Substitutions in a minibinder against a Caballeronia DUF1488 protein

The target was a DUF1488 domain-containing protein from Caballeronia.

Target sequence: MDTLSVTEIVLATDGAAVEFPIFVGGREVRCLLTRDALEQFFWLPPDASEARVRKAFADGRNRIFALAVRRAMRAKTDSLKLTASDFER

Starting binder sequence: SSEEEEDAREAEEFMKDVRRSFHRLFEKAVRKKLSSEEIRRLKEELVDIVKSVAEEFPPENRERIKRNTERASDLFEKRIREYREKEEQ

Predicted starting complex, target first:
């Protein structure tokens, strides 16, 4: 898989997060984006459907990906959690 | 400073990822026989993602990433032209 594309997202079974892979320098990093971040920064309504969650993620994809890549370069781990605070600057 | 050195190393790694991404887009375009419009759309998506990531870097690194991306994009366009010319034989 190429390092600069997001090919698939998985919604957590409890509805609390979205999981997606990124690749940094050929290394896979599993990312979680909290539902709270989507609600605060990507216009996700409360109690939104799976389809609406996927749309919110897709609309914010470039910004979500950019922050994930930057954090992954610093963290040097195989997993990463993005919360609302990561989008506040 | 130590942070500036780390930012520069991370920018260099990202620039390698960008060049790799253009390489893979070319391979996909050839393998899947993508139309000119599909190639343009995917290239625009790649460039947009790269720009979003570059904004997470300090200005000096950001400009370096942008120049690297322009060069990679130019090479990609050249290879697409050469590929099309061979198909006309």
């Amino acid at each position: 898989m190429d390092t600069l594309s997001v090919t698939e997202i998985v919604l957590a079974t409890d509805g609390a997060a979205v999981e997606f892979p990124i690749f940094v320098g050929g290394r896979e990093v599993r990312c979680l984006l909290t539902r709270d971040a989507l609600e605060q920064f990507f216009w996700l309504p409360p109690d939104a459907s799976e389809a609406r969650v996927r749309k919110a993620f897709a609309d914010g994809r470039n910004r979500i990906f950019a922050l994930a890549v930057r954090r992954a370069m610093r963290a040097k781990t195989d997993s990463l959690k993005l919360t609302a605070s990561d989008f506040e600057r | 400073s130590s942070e500036e050195e780390e930012d520069a190393r991370e920018a260099e790694e990202f620039m390698k990822d960008v060049r790799r991404s253009f390489h893979r887009l070319f391979e996909k375009a050839v393998r899947k026989k993508l139309s000119s419009e599909e190639i343009r759309r995917l290239k625009e998506e790649l460039v947009d993602i790269v720009k979003s990531v570059a904004e997470e870097f300090p200005p000096e690194n950001r400009e370096r990433i942008k120049r690297n991306t322009e060069r990679a994009s130019d090479l990609f366009e050249k290879r697409i032209r050469e590929y099309r010319e061979k198909e006309e034989q």

All structures and effects described here came from computational prediction, and none was confirmed by experiment.

The first mutant of the 89-residue binder was Glu6Arg/Glu45Tyr/Val53Trp. Glu6 had formed a salt bridge with target Lys76, Glu45 had grazed target Arg61, and Val53 had rested against target Ala66. The mutant was likely a far poorer binder than the starting design, which remained the current lead. It could not be placed reliably on the target. Charge reversal beside a lysine and crowding by tryptophan were both plausible causes.

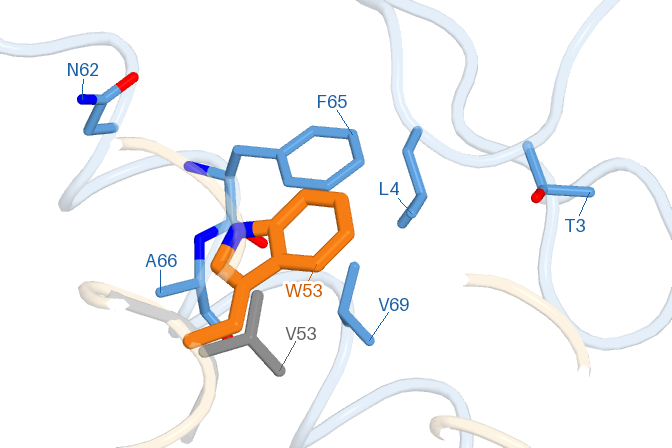
Val53Trp overlaid on the earlier pose near target Phe65, Ala66 and Val69, with the old side chain gray, the new one orange and target residues blue. Here and below, any dashes link polar atoms that lie close in one sampled model; the text follows the consensus of the predictions, so the two can differ.

Asp7Tyr replaced a residue in the binder's first helix that had formed salt bridges with target Arg70 and Arg74. The model expected binding to fall sharply. Tyrosine only brushed the arginines, and farther along the helix Glu13 and Asp17 lost their packing against target Gly25 and Thr3. This lone substitution suggested that a neutral aromatic ring could not stand in for a carboxylate here.

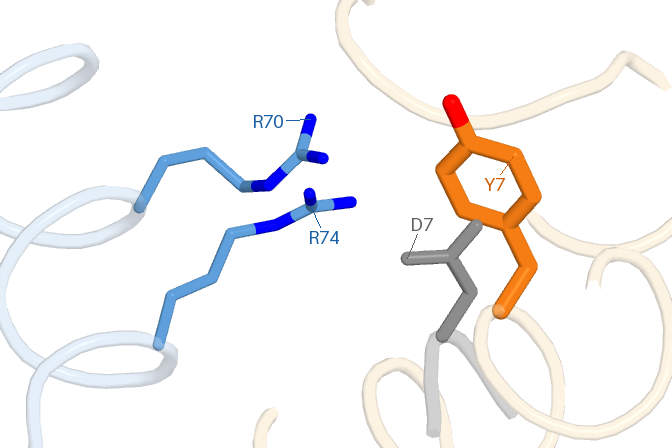
Asp7Tyr beside target Arg70 and Arg74.

In Glu10Asp/Asp17Val/His23Asp, the original Glu10 had paired with the same arginines and touched target Met73. Asp17 had lain against target Thr3 and hydrogen-bonded to the backbone of target Gly25, while His23 had no consistent partner. Checked in silico, the mutant looked like a downgrade. Asp10 kept the salt bridges, but Val17 made only glancing contacts, Asp23 made no lasting ones, and Ser21 slipped off target Leu4. The loss could not be assigned to any one substitution.

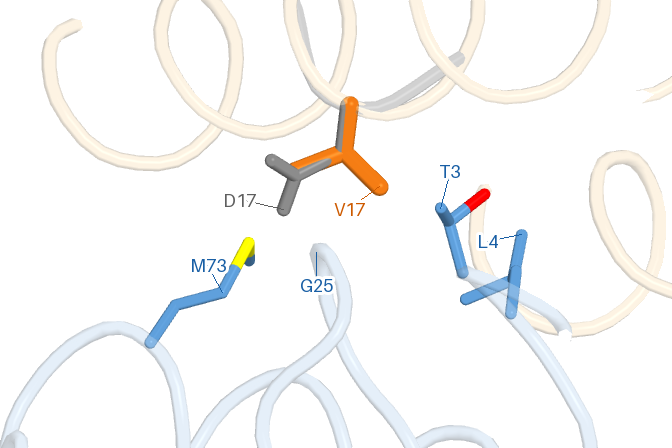
Asp17Val near target Thr3, Leu4, Gly25 and Met73, with the old binder overlaid on the new pose.

Glu6Leu/Arg20Ile/Val50Leu altered the binder's partner for target Lys76 and residues that had lightly touched target Gly25 and Gly26 (Arg20) and target Leu4 (Val50). When these substitutions were introduced, predicted binding declined. The binder shifted, and although Leu50 reached target Met1, neither Leu6 nor Ile20 found a steady partner. Binder Phe14 also left target Leu4, so the added hydrophobic side chains apparently did not repay the contacts displaced.

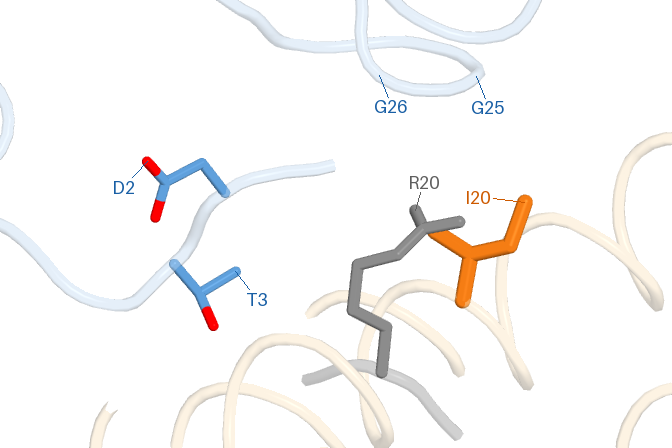
Arg20Ile near target Asp2, Thr3, Gly25 and Gly26.

Glu10Ile/Glu13Asp changed an acid that had paired with target Arg70 and Arg74 and shortened another that had rested on target Gly25. In this mutant, the modelled interaction was weakened. Ile10 lay against target Met73 and Arg74, while Asp13 only skimmed Met73. Nonpolar contact was probably a poor exchange for the salt bridges, though the shorter residue 13 may have contributed.

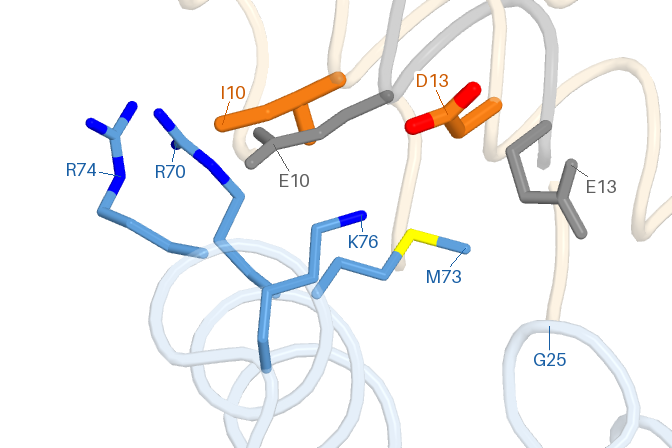
Glu10Ile/Glu13Asp with target Gly25, Arg70, Met73, Arg74 and Lys76.

Asp17Val/Arg24Leu/Ile49Asn involved both helices. Asp17 had contacted target Thr3 and Gly25, Arg24 had grazed target Asp2, and Ile49 had leaned on target Phe65. The mutant was likely a better binder and became the current lead.

Val17 now nestled against target Val24 and Met73, while Leu24 made only light contacts. Asn49 retained the Phe65 contact and hydrogen-bonded to the backbone of target Leu4. Binder Arg20 and Ser21 gained hydrogen bonds to the backbone of target Gly25 and Thr3, although Asp7 lost target Arg74. Backbone bonding combined with nonpolar packing may have explained the gain. Since Val17 had also appeared in a poorer mutant, its value seemed to depend on the substitutions accompanying it.

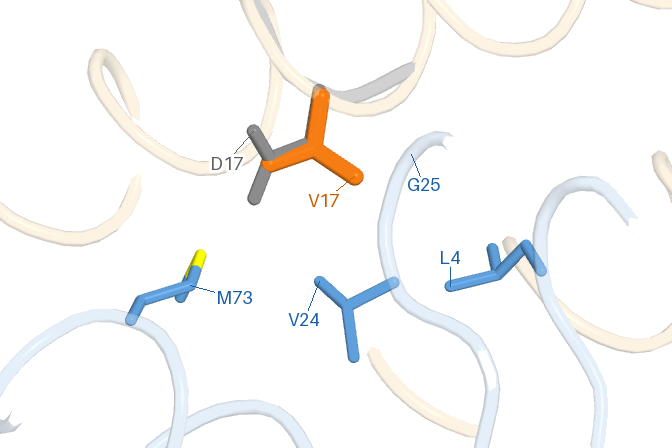
Asp17Val near target Leu4, Val24, Gly25 and Met73, with the old binder overlaid on the new pose.

Next came Glu10Ile/Leu46Tyr/Glu56Trp. Glu10 had paired with target Arg70 and Arg74, Leu46 had covered target Leu4, and Glu56 had touched target Ala66 and made a backbone hydrogen bond with target Arg70. The model expected binding to fall steeply. No dependable complex emerged, perhaps because acids were removed near the arginines just as bulky rings were forced into the interface.

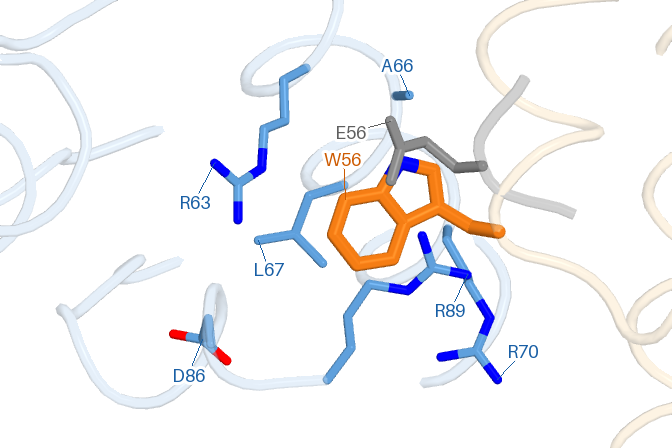
Glu56Trp near target Arg63, Ala66, Leu67, Arg70 and Arg89.

In Ser21Ala/Leu25Val/Glu56Pro, the original Ser21 had hydrogen-bonded to the backbone of target Thr3, Leu25 had brushed that threonine, and Glu56 had met target Ala66 and Arg70. Assessed in silico, the mutant appeared to be a step down. Ala21 and Val25 stayed near Thr3 and Pro56 near Ala66, but the hydrogen bonds from positions 21 and 56 were gone. The missing hydroxyl was a plausible cost, as was proline's tendency to strain a helix.

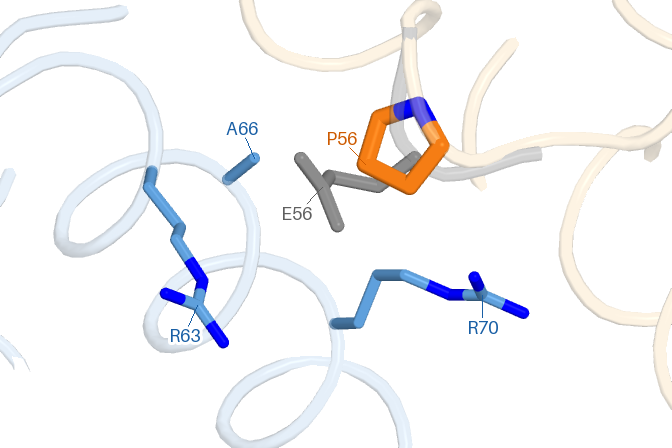
Glu56Pro near target Arg63, Ala66 and Arg70.

Glu10Gln/Asn49Asp/Glu56Gln exchanged acids and amides while keeping side-chain shape. The glutamates had both contacted target Arg70, and Asn49 had bonded to the backbone of target Leu4 beside target Phe65. With these substitutions in the current lead, predicted binding declined severely. The model found no convincing arrangement of the pair. Glutamine cannot form a salt bridge and aspartate lacks asparagine's hydrogen-bond donor, so chemistry was a likelier cause than size.

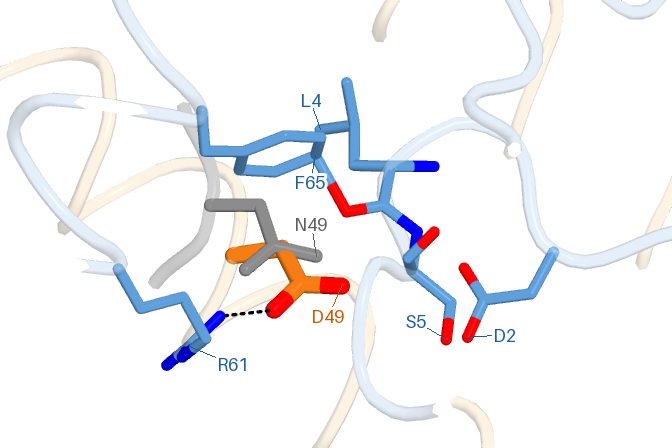
Asn49Asp near target Leu4, Ser5, Arg61 and Phe65.

Leu24Lys changed a binder residue that had only skimmed target Thr3, Gly25 and Gly26. In this mutant, the computed interaction was weakened. Lysine lay more closely against the glycines, and binder Leu42 gained contact with target Met1, so the contacts did not explain the loss. It did fit the possibility that removing the positive charge of Arg24 had helped earlier.

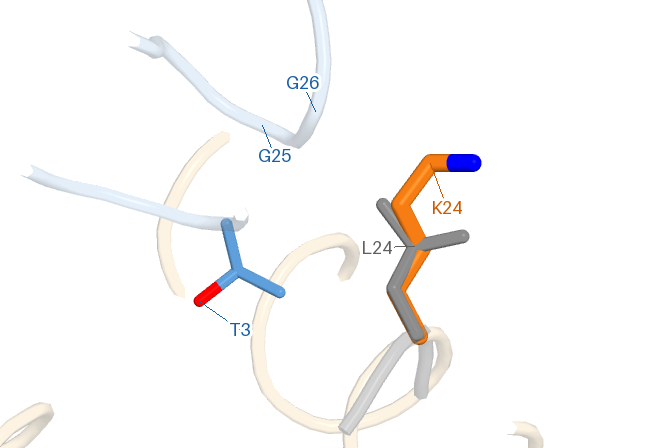
Leu24Lys beside target Thr3, Gly25 and Gly26.

Glu10Asp was then tried alone, shortening the acid that had paired with target Arg70 and Arg74. The mutant was likely a better binder and took over as the current lead. Aspartate kept both salt bridges and also fitted against Arg70, although binder Glu56 lost its backbone hydrogen bond to that arginine. The shorter side chain may have held the charge more snugly. Its earlier showing in a poorer triple mutant suggested that companion substitutions or the surrounding sequence could mask the benefit.

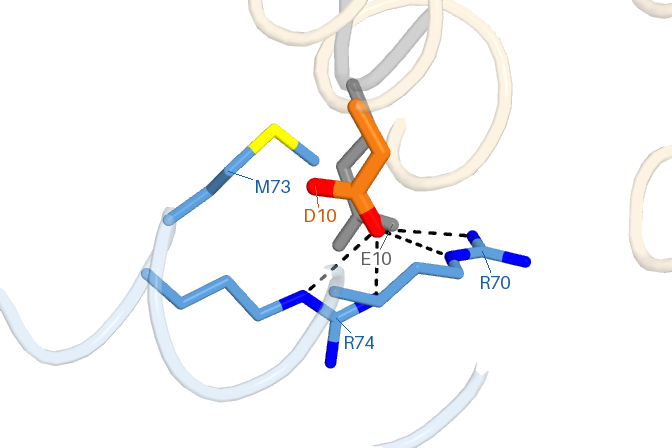
Glu10Asp with target Arg70, Met73 and Arg74.

In Leu24His/Glu45Ile/Phe57Leu, Leu24 had by now been resting on target Thr3, Glu45 had grazed target Met1, and Phe57, in a loop after the second helix, had lain against target Arg70. The model expected a large fall in binding. His24 bonded to the backbone of target Gly25, but binder Arg20 lost its own bond there, and neither Ile45 nor Leu57 held a contact. Binder Asp7 and Asp10 also loosened their hold on Arg70, hinting that the phenyl ring had helped to position it.

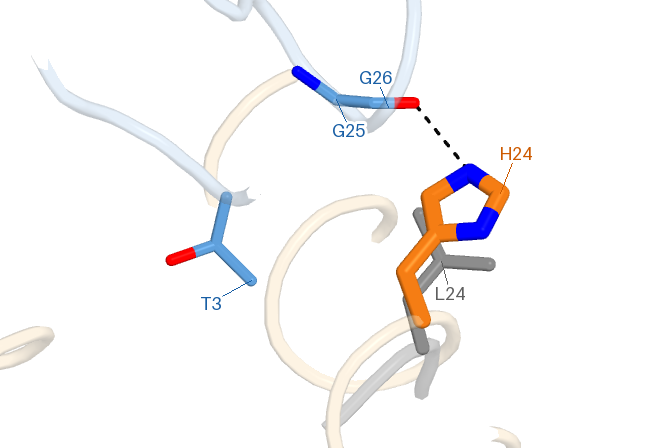
Leu24His beside target Thr3, Gly25 and Gly26.

Glu13Gln/Ser21Thr altered a glutamate that had lightly touched target Met73 and Lys76, and the serine bonded to the backbone of target Thr3. Checked in silico, it looked like a downgrade. Gln13 settled against Met73, but Thr21 lost the hydrogen bond and made only faint contacts. Threonine's extra methyl group may have kept its hydroxyl out of position, though the charge lost at 13 could also have mattered.

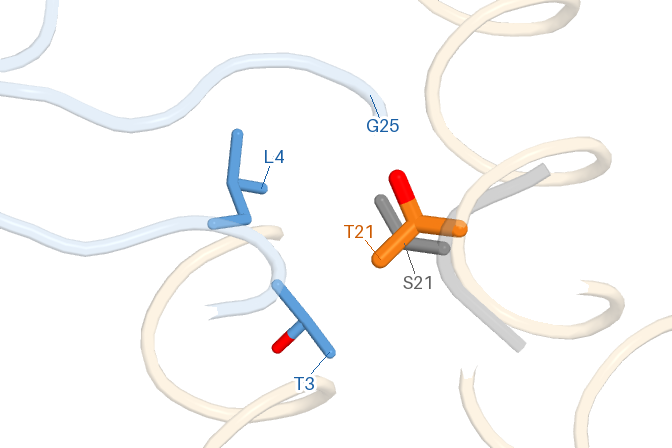
Ser21Thr near target Thr3, Leu4 and Gly25.

Glu13Val/Leu42Tyr/Phe57Asp replaced residues that had skimmed target Met73 and Lys76, touched target Met1, and rested on target Arg70, respectively. When the three were introduced, predicted binding dropped sharply. Val13 met Met73, Tyr42 stayed on Met1, and Asp57 formed a salt bridge with Arg70. Yet binder Asp7 lost its bridge to that arginine and Asp10 its packing, as had happened with Leu57. This strengthened the inference that the ring organized the site, though neither mutant isolated it.

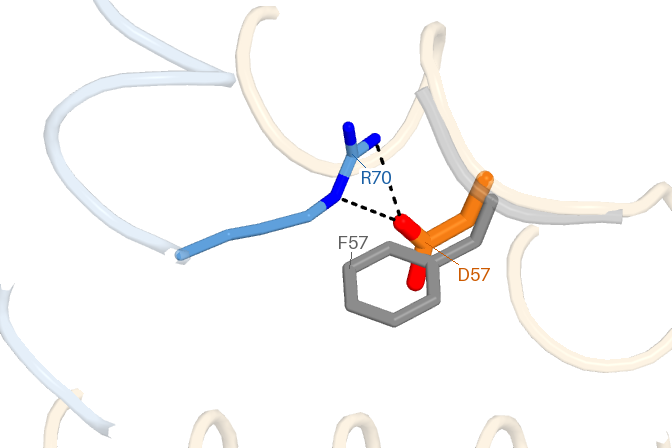
Phe57Asp beside target Arg70.

Ser52Ala/Glu56Ser trimmed two side chains in the second helix that had lain against target Asn62 and Ala66, respectively. In this mutant, the modelled interaction was strengthened, and it became the current lead. Ala52 kept the Asn62 contact, while Ser56 hydrogen-bonded to target Arg70 through both backbone and side chain. Elsewhere, binder Asn49 gained a hydrogen bond to target Arg61, and Glu6 and Glu13 settled against target Arg74 and Met73. Smaller side chains may have let the helix seat better, and alanine favors helical structure, but the two contributions were not separated.

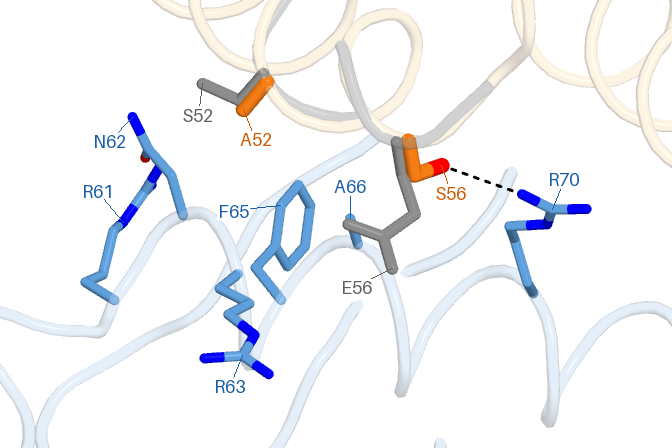
Ser52Ala/Glu56Ser with target Arg61, Asn62, Ala66 and Arg70.

In Glu13Asp/Leu42Ala/Ser56Asp, Glu13 had been touching target Met73 and pairing with target Lys76, Leu42 had brushed target Met1, and Ser56 had hydrogen-bonded to target Arg70. The mutant was likely a poorer binder than the current lead. Asp56 gained a salt bridge with Arg70 and Ala42 lay against Met1, but Asp13 lost Lys76 and scarcely reached Met73. Position 13 seemed to need glutamate's length, and another acid at Arg70 did not appear to compensate.

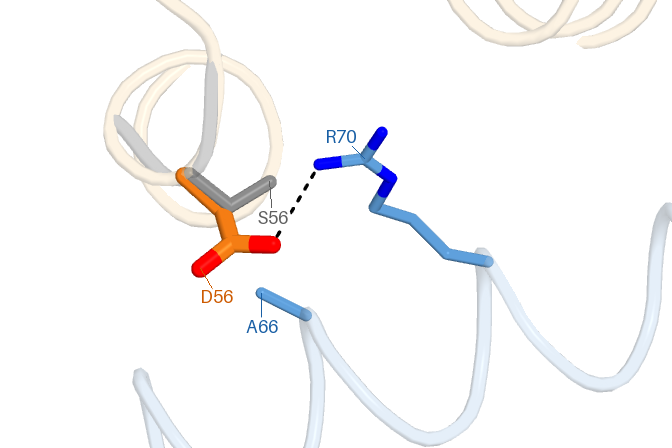
Ser56Asp beside target Ala66 and Arg70.

Ser21Leu/Phe57Gln removed both the hydroxyl bonded to target Thr3 and the ring lying against target Arg70. The model expected binding to fall heavily. It gave no trustworthy placement of the binder, so new contacts could not be read. The result agreed with the earlier losses in mutants that changed either position.

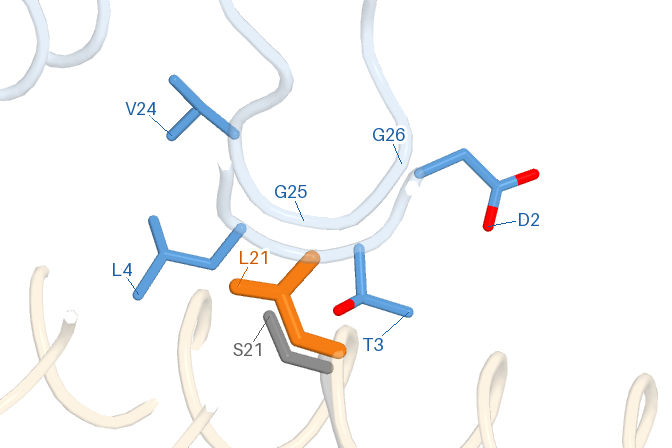
Ser21Leu overlaid on the earlier pose near target Thr3, Leu4, Val24 and Gly25.

In Phe14Val/Leu24Thr/Ser56Tyr, Phe14 had spanned target Leu4, Val69 and Met73, Leu24 had grazed target Thr3, Gly25 and Gly26, and Ser56 had bonded to target Arg70. Evaluated in silico, the mutant looked like a step backward. Val14 reached only Met73 and Thr24 rested on Thr3. Tyr56 lay against target Arg63 and Ala66 but kept only the backbone bond to Arg70, and binder Arg20 lost its bond to target Gly25. Reduced coverage of the hydrophobic patch was a likely contributor.

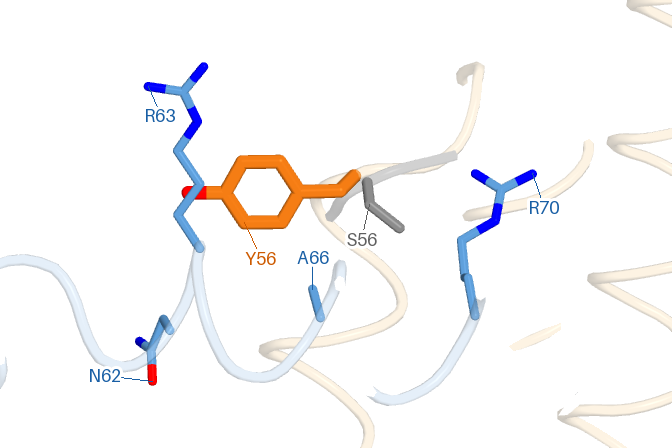
Ser56Tyr near target Asn62, Arg63, Ala66 and Arg70.

Leu46Ile rearranged the branching of a side chain that had covered target Leu4. With this substitution, predicted binding held about steady, and the current lead was retained. Isoleucine only brushed target Thr3 and Leu4, and binder Glu6 lost its contacts with target Arg74. Neither snug packing at 46 nor that salt bridge seemed essential.

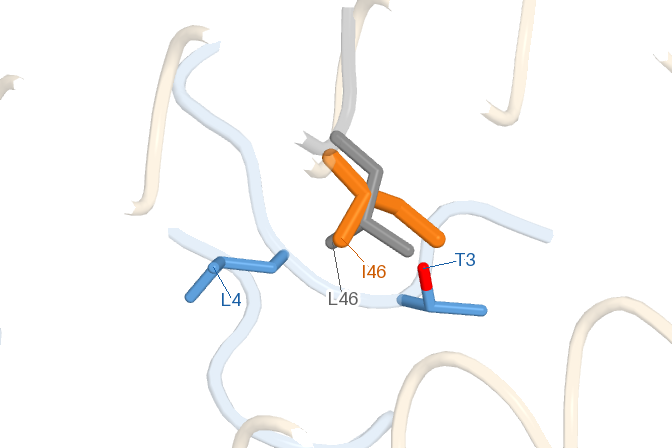
Leu46Ile beside target Thr3 and Leu4.

The best design overall carried Glu10Asp/Asp17Val/Arg24Leu/Ile49Asn/Ser52Ala/Glu56Ser. It was predicted to bind far better than the starting design, with a confidently modelled interface.

Final binder sequence: SSEEEEDARDAEEFMKVVRRSFHLLFEKAVRKKLSSEEIRRLKEELVDNVKAVAESFPPENRERIKRNTERASDLFEKRIREYREKEEQ

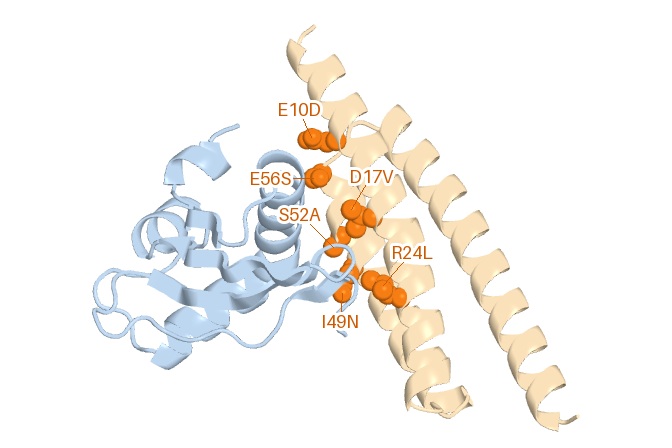
The whole final complex, with the target pale blue, the binder pale orange and side chains that differ from the start shown as orange spheres.

Against the basic patch formed by target Arg70, Arg74 and Lys76, the predictions favored acids of suitable length: aspartate at binder positions 7 and 10 and glutamate at 13. Target Arg70 was also best served by a small hydrogen-bonding serine at 56 and a phenyl ring at 57. The hydrophobic surface of target Leu4, Val24, Phe65, Ala66, Val69 and Met73 was covered by binder Phe14, Val17 and Val53, with leucine or isoleucine acceptable at 46 and alanine at 52 beside target Asn62. The exposed backbone of target Thr3, Leu4 and Gly25 took hydrogen bonds from binder Ser21, Asn49 and Arg20, respectively.

The predictions disfavored tyrosine at binder position 7 and lysine at 24, each tested alone. Less certainly, because the evidence came from combined substitutions, they argued against neutralizing position 10, replacing Phe14, Ser21 or Phe57, placing an acid at 49, or putting bulky rings at 46, 53 or 56. A new salt bridge or closer contact was not enough by itself, and the favored designs combined short, well-placed polar groups with compact hydrophobic packing.